# Side-chain swaps on a nanobody against a plasmid stabilization protein

Target, a plasmid stabilization protein from Verrucomicrobiaceae (possibly one domain of it): MLPAVFHQEAIQELEEAVVWYAERSPRVAARFQEAIEAGVRSAQEHPERHAFLRQTGKRAVRLDRYPYLIVYEQHPGHIWINAIAHEKRHPDYWLGREL

Starting nanobody (VHH): QVQLQESGGGLVQAGGSLRLSCAASGSNISNSLMGWYRQAPGKEREQVAGIYDGDSTSYADSVKGRFTISRDNDTVYLQMNSLKPEDTAVYYCAAYVQPPGSSFLTVEYWGQGTQVTVSS

Co-folded model of the target and the binder:
Amino acid sequence: MLPAVFHQEAIQELEEAVVWYAERSPRVAARFQEAIEAGVRSAQEHPERHAFLRQTGKRAVRLDRYPYLIVYEQHPGHIWINAIAHEKRHPDYWLGREL
Amino acid sequence: QVQLQESGGGLVQAGGSLRLSCAASGSNISNSLMGWYRQAPGKEREQVAGIYDGDSTSYADSVKGRFTISRDNDTVYLQMNSLKPEDTAVYYCAAYVQPPGSSFLTVEYWGQGTQVTVSS
Repeated sequence: MLPAVFHQEAIQELEEAVVWYAERSPRVAARFQEAIEAGVRSAQEHPERHAFLRQTGKRAVRLDRYPYLIVYEQHPGHIWINAIAHEKRHPDYWLGREL
Repeated sequence: QVQLQESGGGLVQAGGSLRLSCAASGSNISNSLMGWYRQAPGKEREQVAGIYDGDSTSYADSVKGRFTISRDNDTVYLQMNSLKPEDTAVYYCAAYVQPPGSSFLTVEYWGQGTQVTVSS
């Protein structure tokens, strides 16, 4: 299982989403965080399983109960989490998140 | 807070060898992905090699068989053999760390870089 490394802006997106949910319901925020962890774990275990996101060259895990995508790519020895992106946002803003 | 300090760069003739060191200080860096990255003038920074949890190593295709990454406690080494002029770059040490309470590597640290120049 490859380690998962987050781009610093992806971390900020995750934290902002968790805070947003927690301000409404701490229980929903906990479930959202669990869904993110499960989605990232799925990418770690089977990096090739998830479909490419349009013509971006990156793959995405779609969360079932939340309007978020986990955008990632595989690097030598790890997976790189580019974004925790709301599915209504256009992908242009995270396309340059490399390393 | 973690500080990374590279050493071992310099000038070497093609076919020669260098050993880079990266010393980590400040905080515990257990459960980390440490690695070497390089950037040549006019090019983007690229991953060279990584080591996770002391035993899982990875390499860029361009350096496989020539470079070896290893780790001894808080120091990471890059042994560079059979050096080529195209290996000329500033080499950076980086660490991605799993903070307490997190399941993932979410905190990154970078060294200041060390110049490697390979003359033909």

Numbering ran sequentially along each chain, without an antibody scheme. All structures and effects on binding were computed, and none was measured.

The site covered the target's A4–F6 strand, neighboring helices bearing I11, E37 and V40, and the P76–H78 turn. The nanobody's CDR3 lay along the strand, with L105 pairing backbone to backbone and F104 and T106 covering the target's F6. CDR1 and CDR2 reached the target's P3 and the turn, while the framework residue Y37 met the target's L99.

Each round swapped nanobody residues in the reference, the best design up to that point.

## CDR3 and the neighboring loops

Round 1 swapped Y to W at position 52, Y to K at 59 and F to W at 104, and predicted affinity was far lower. Y52 had rested on the target's P3, Y59 had grazed its P76, and F104 had lain against its F6, E37 and V40. The variant had no reliable pose, so no single swap could be blamed.

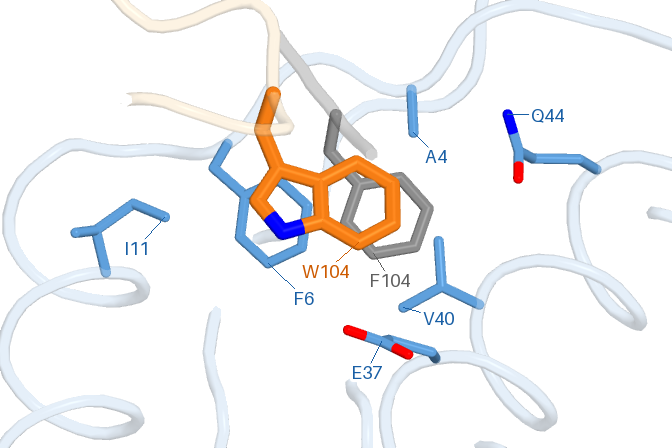
F to W at position 104, with the old side chain gray, the new one orange, and target residues including F6, E37 and V40 blue. Here and below, any dashes link polar atoms that lie close in one sampled model; the text counts only contacts that most of the models share.

In round 2, P to I at position 99 left predicted affinity about the same, and was not kept. Proline had made no steady contact, whereas isoleucine reached the target's hydrophobic F6 and I11. The pose shifted, however, trading hydrogen bonds to the target's P76 for others to G77, F6 and Q8 and losing a contact with H78. Gains and losses may have cancelled.

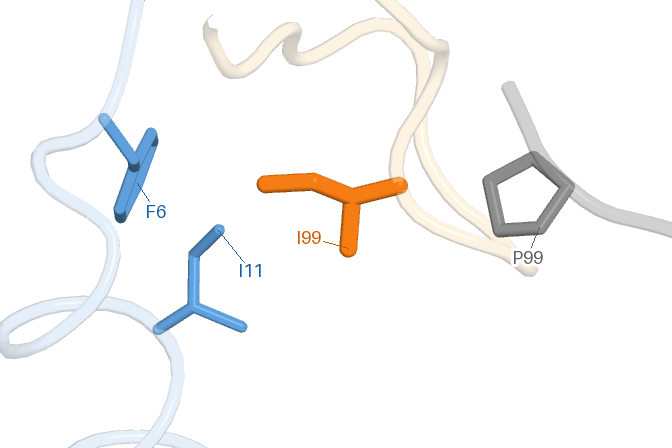
P to I at position 99 beside target F6 and I11, with the old binder laid onto the new pose.

Round 3 paired Y to N at position 59 with L to Y at 105, which was predicted to impair binding severely. L105 had covered the target's V5 and formed backbone hydrogen bonds with its A4 and F6. The variant could not be placed with confidence, leaving the cause open.

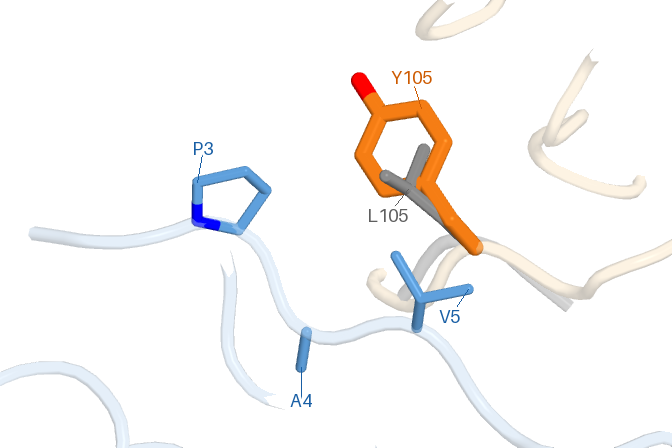
L to Y at position 105 beside target P3, A4 and V5.

Y to D at position 52 with F to W at 104, in round 4, was computed to be highly unfavorable. No dependable pose emerged. A short, charged aspartate would be a poor substitute for a ring against the target's P3, but this round could not separate the two swaps.

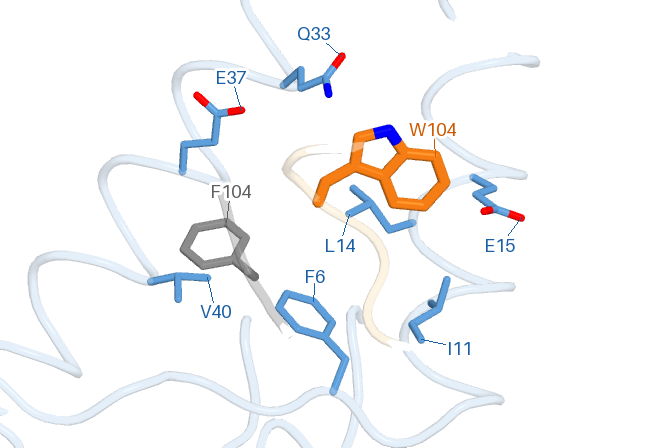
F to W at position 104 near target F6, L14, E37 and V40, with the variant laid onto the earlier pose.

For round 5, S to Y at position 58 and F to Y at 104 gave much lower predicted affinity. S58 had hydrogen-bonded to the backbone of the target's P76, and the variant's placement was uncertain. Crowding at the turn or a hydroxyl in the largely nonpolar site around F104 could have been responsible.

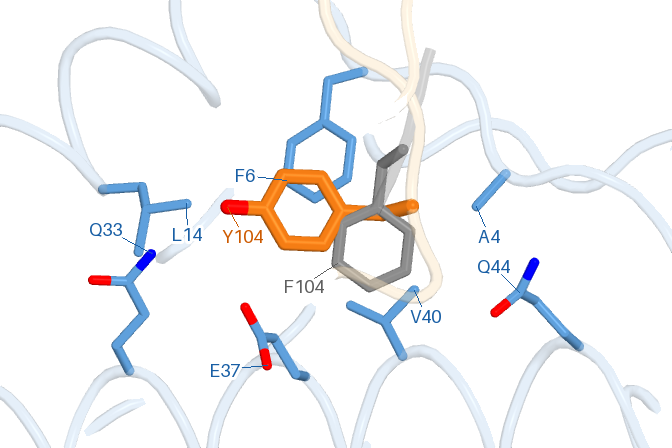
F to Y at position 104 among target F6, L14, E37 and V40.

Round 6 combined L to I at position 33, S to K at 103 and L to E at 105, and was predicted to diminish binding sharply. L33 had touched the target's H78, and S103 had only brushed its E37 and R41. No credible pose remained, though a charge against the target's nonpolar V5 was one plausible cost.

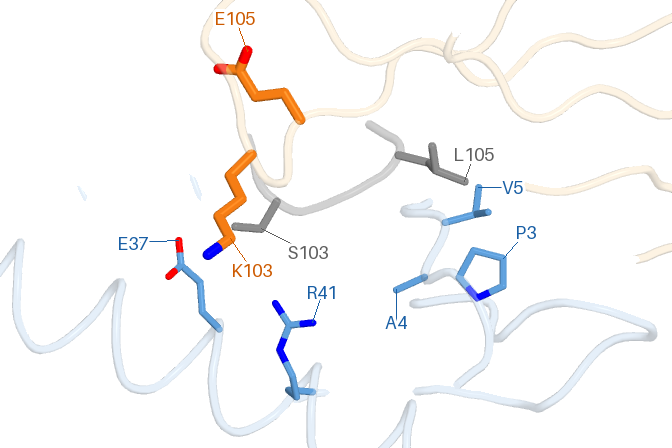
L to E at position 105 and S to K at 103 near target V5, E37 and R41, with the variant laid onto the earlier pose.

Round 7 swapped Y to N at position 59 and F to W at 104. Predicted affinity was higher, and this became the reference. N59 remained at the fringe of the target's P76, while W104 kept the contacts with its F6, E37 and V40 and added L14. The larger ring probably filled the hydrophobic site better, although neither swap was tested alone. In hindsight, the position 52 swaps looked more suspect in rounds 1 and 4.

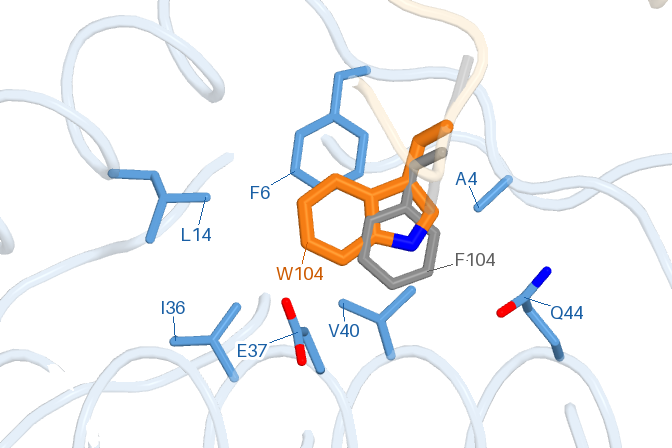
F to W at position 104 among target F6, L14, I36, E37 and V40.

In round 8, S to A at position 58, P to I at 99 and T to S at 106 were predicted to improve binding, and all were carried forward. A58 still touched the target's P76 but lost the hydrogen bond. I99 reached the target's I11, while S106 gave up threonine's packing against F6 and I11 and hydrogen-bonded to the F6 backbone. The smaller serine may have made room for isoleucine, which had not helped by itself.

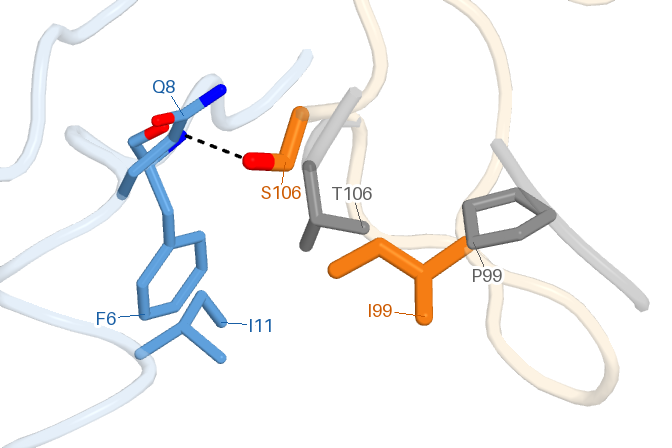
T to S at position 106 and P to I at 99 beside target F6, Q8 and I11.

## The target's strand and turn

L to Y at position 105, alone in round 9, was computed to be roughly neutral and was set aside. Tyrosine preserved the backbone pairing and the contact with the target's V5, and also reached its P3. Further contacts appeared with the target's H78 and L99, without a net gain. This reference thus tolerated a swap that had been part of round 3's collapse.

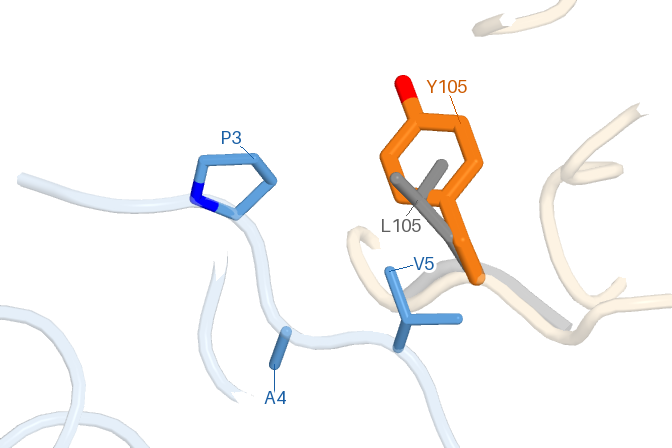
L to Y at position 105 alongside target P3, A4 and V5.

Round 10 tested Y to E at position 52, and predicted affinity was far lower. The ring against the target's P3 was gone, and no trustworthy pose was found. As a lone swap, it suggested that this position needed tyrosine's broad surface, tolerated negative charge poorly, or both.

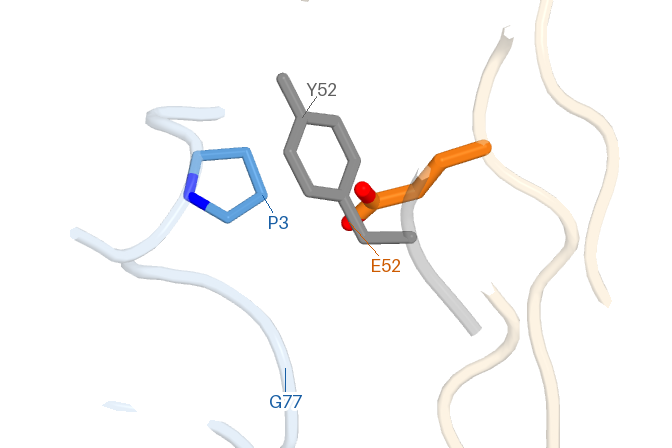
Y to E at position 52 near target P3 and G77.

W to F at position 104 and E to P at 108 were predicted to impair binding in round 11. Phenylalanine kept the target's F6 and V40 but lost L14 and E37. P108 sat against the target's Q8, which glutamate had only skimmed, and contacts were added with its F6 and L99. The result fitted a preference for tryptophan, though proline could also have constrained the loop.

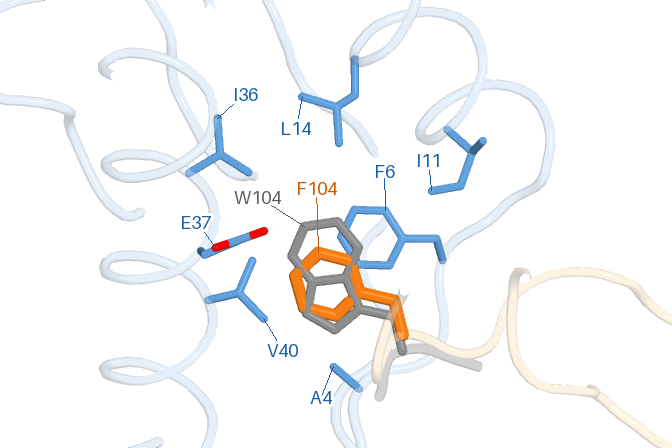
W to F at position 104 among target F6, L14, E37 and V40.

Round 12 swapped A to L at position 58, L to Y at 105 and S to Y at 106, a set computed to be strongly unfavorable. L58 met the target's P3 and G77 instead of P76, and the nanobody's Q47 also lost its hold on P76. Y105 kept its backbone pairing but left the target's V5, and Y106 exchanged a hydrogen bond for packing against F6 and I11. Despite new contacts elsewhere, the added bulk seemed to unseat the nanobody at the turn.

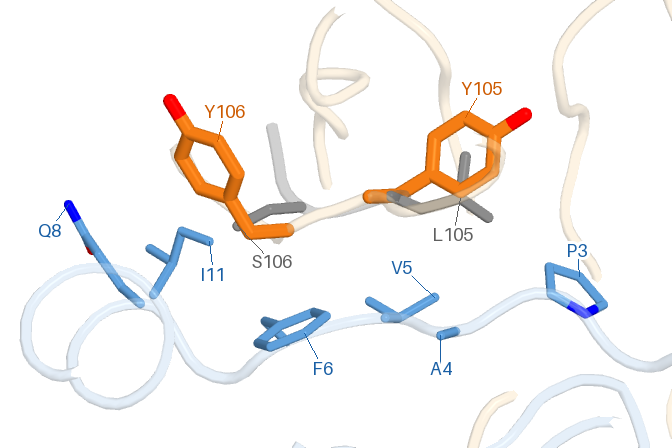
L to Y at position 105 and S to Y at 106 along target V5, F6, Q8 and I11.

With Y to V at position 52, Y to M at 96 and W to F at 104, round 13 had much lower predicted affinity. The swaps removed rings from the target's P3 and from its V5 and W80, and shrank the one reaching its L14. Without a reliable pose, their shares could not be judged.

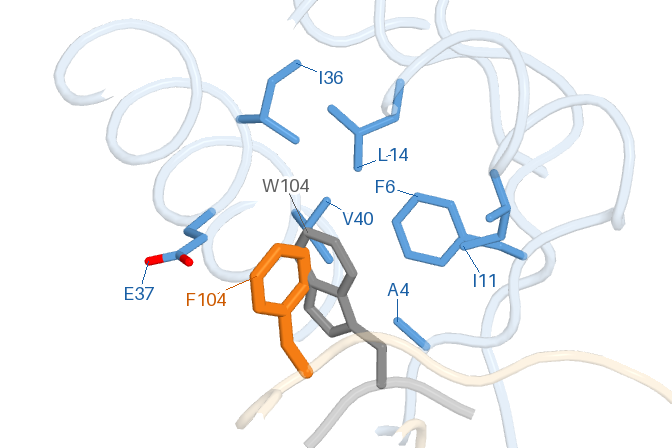
W to F at position 104 near target F6, I11, L14 and V40.

## Around the target's P3 and I11

L to F at position 33 was predicted to boost binding in round 14, giving a new reference. Leucine had contacted the target's H78, whereas phenylalanine lay against its P3. Aromatic faces stack well on proline rings, which may explain the gain.

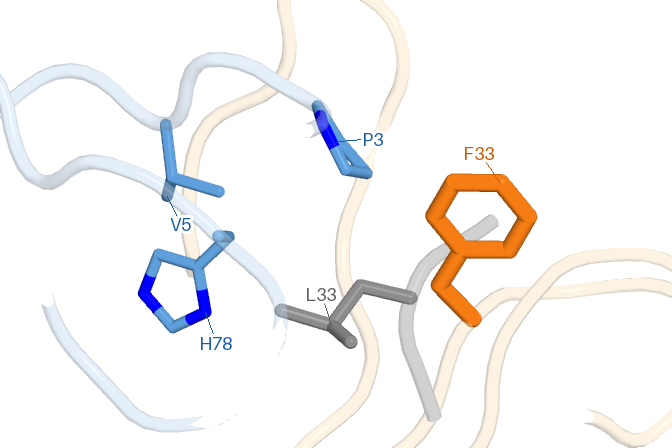
L to F at position 33 near target P3, V5 and H78.

Round 15 combined Y to F at position 52, Y to R at 96 and L to P at 105, and was predicted to diminish binding greatly. In this reference, Y52 lay over the target's P76 and G77 and hydrogen-bonded to the P76 backbone and H78. Phenylalanine lacked its hydroxyl, arginine brought charge toward the target's V5, and proline had no amide hydrogen for strand pairing. Any of these might explain why no convincing pose was found.

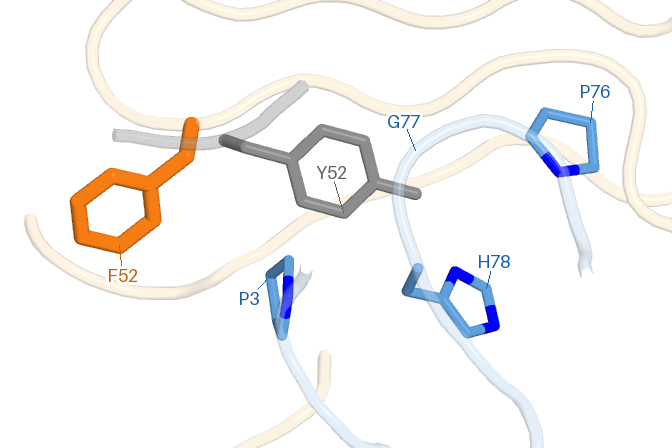
Y to F at position 52 near target P76, G77 and H78, with the variant laid onto the earlier pose.

In round 16, S to R at position 106 gave higher predicted affinity and was adopted. Serine had by then only brushed the target's V5, F6 and I11, while arginine settled against I11. Its flexible hydrocarbon stem may have covered that residue while leaving the charge in water. Threonine and tyrosine had also reached I11, so that contact alone was an incomplete explanation.

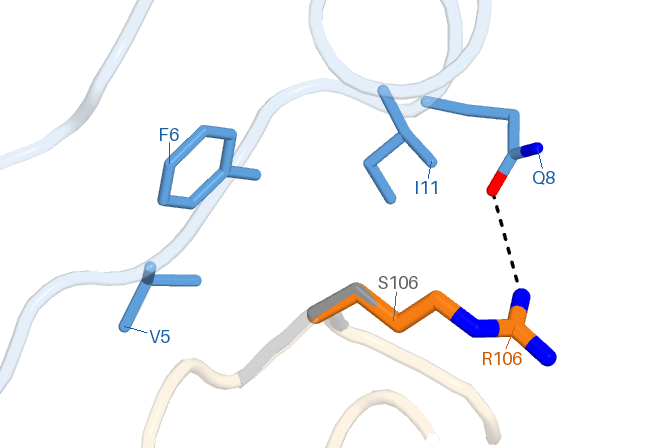
S to R at position 106 beside target V5, F6, Q8 and I11.

F to Y at position 33, in round 17, made little difference to predicted affinity, and the reference stood. Both rings rested on the target's P3, and the nanobody's W110 gained a contact with its L99. The hydroxyl appeared to add little.

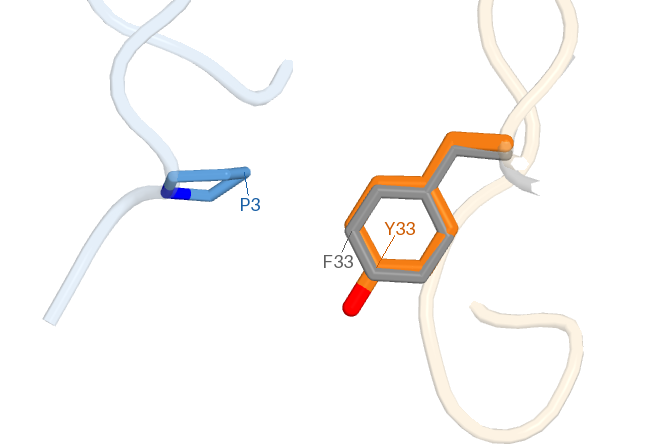
F to Y at position 33 beside target P3.

## The whole interface

The best design came from round 16, with a confidently modelled interface and far higher predicted affinity than the start. It carried F33, A58, N59, I99, W104 and R106.

Final nanobody: QVQLQESGGGLVQAGGSLRLSCAASGSNISNSFMGWYRQAPGKEREQVAGIYDGDSTANADSVKGRFTISRDNDTVYLQMNSLKPEDTAVYYCAAYVQIPGSSWLRVEYWGQGTQVTVSS

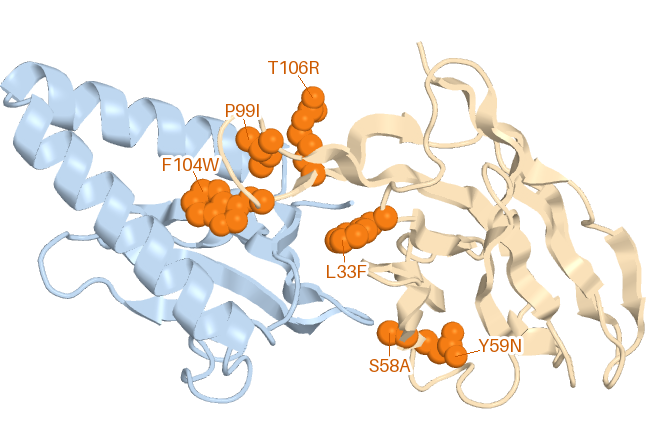
The final complex, with the target pale blue, the binder pale orange and side chains that differ from the start as orange spheres.

The predictions favored a CDR3 paired with the target's A4 and F6 through the backbone of position 105, where leucine sufficed to cover V5. Around it they favored tryptophan at 104 against the target's F6, L14, E37 and V40, with isoleucine at 99 and arginine at 106 over its I11. Support for W104 and I99 came only from combined swaps. At the other patch, they favored an aromatic ring at 33 against the target's P3, and tyrosine at 52 with a small residue at 58 beside the P76–H78 turn.

The clearest thing to avoid was glutamate at 52, and every variant that replaced Y52 had far lower predicted affinity. Bulk at 58, glutamate or proline at 105, and loss of Y96 also accompanied large predicted losses, though always alongside other swaps.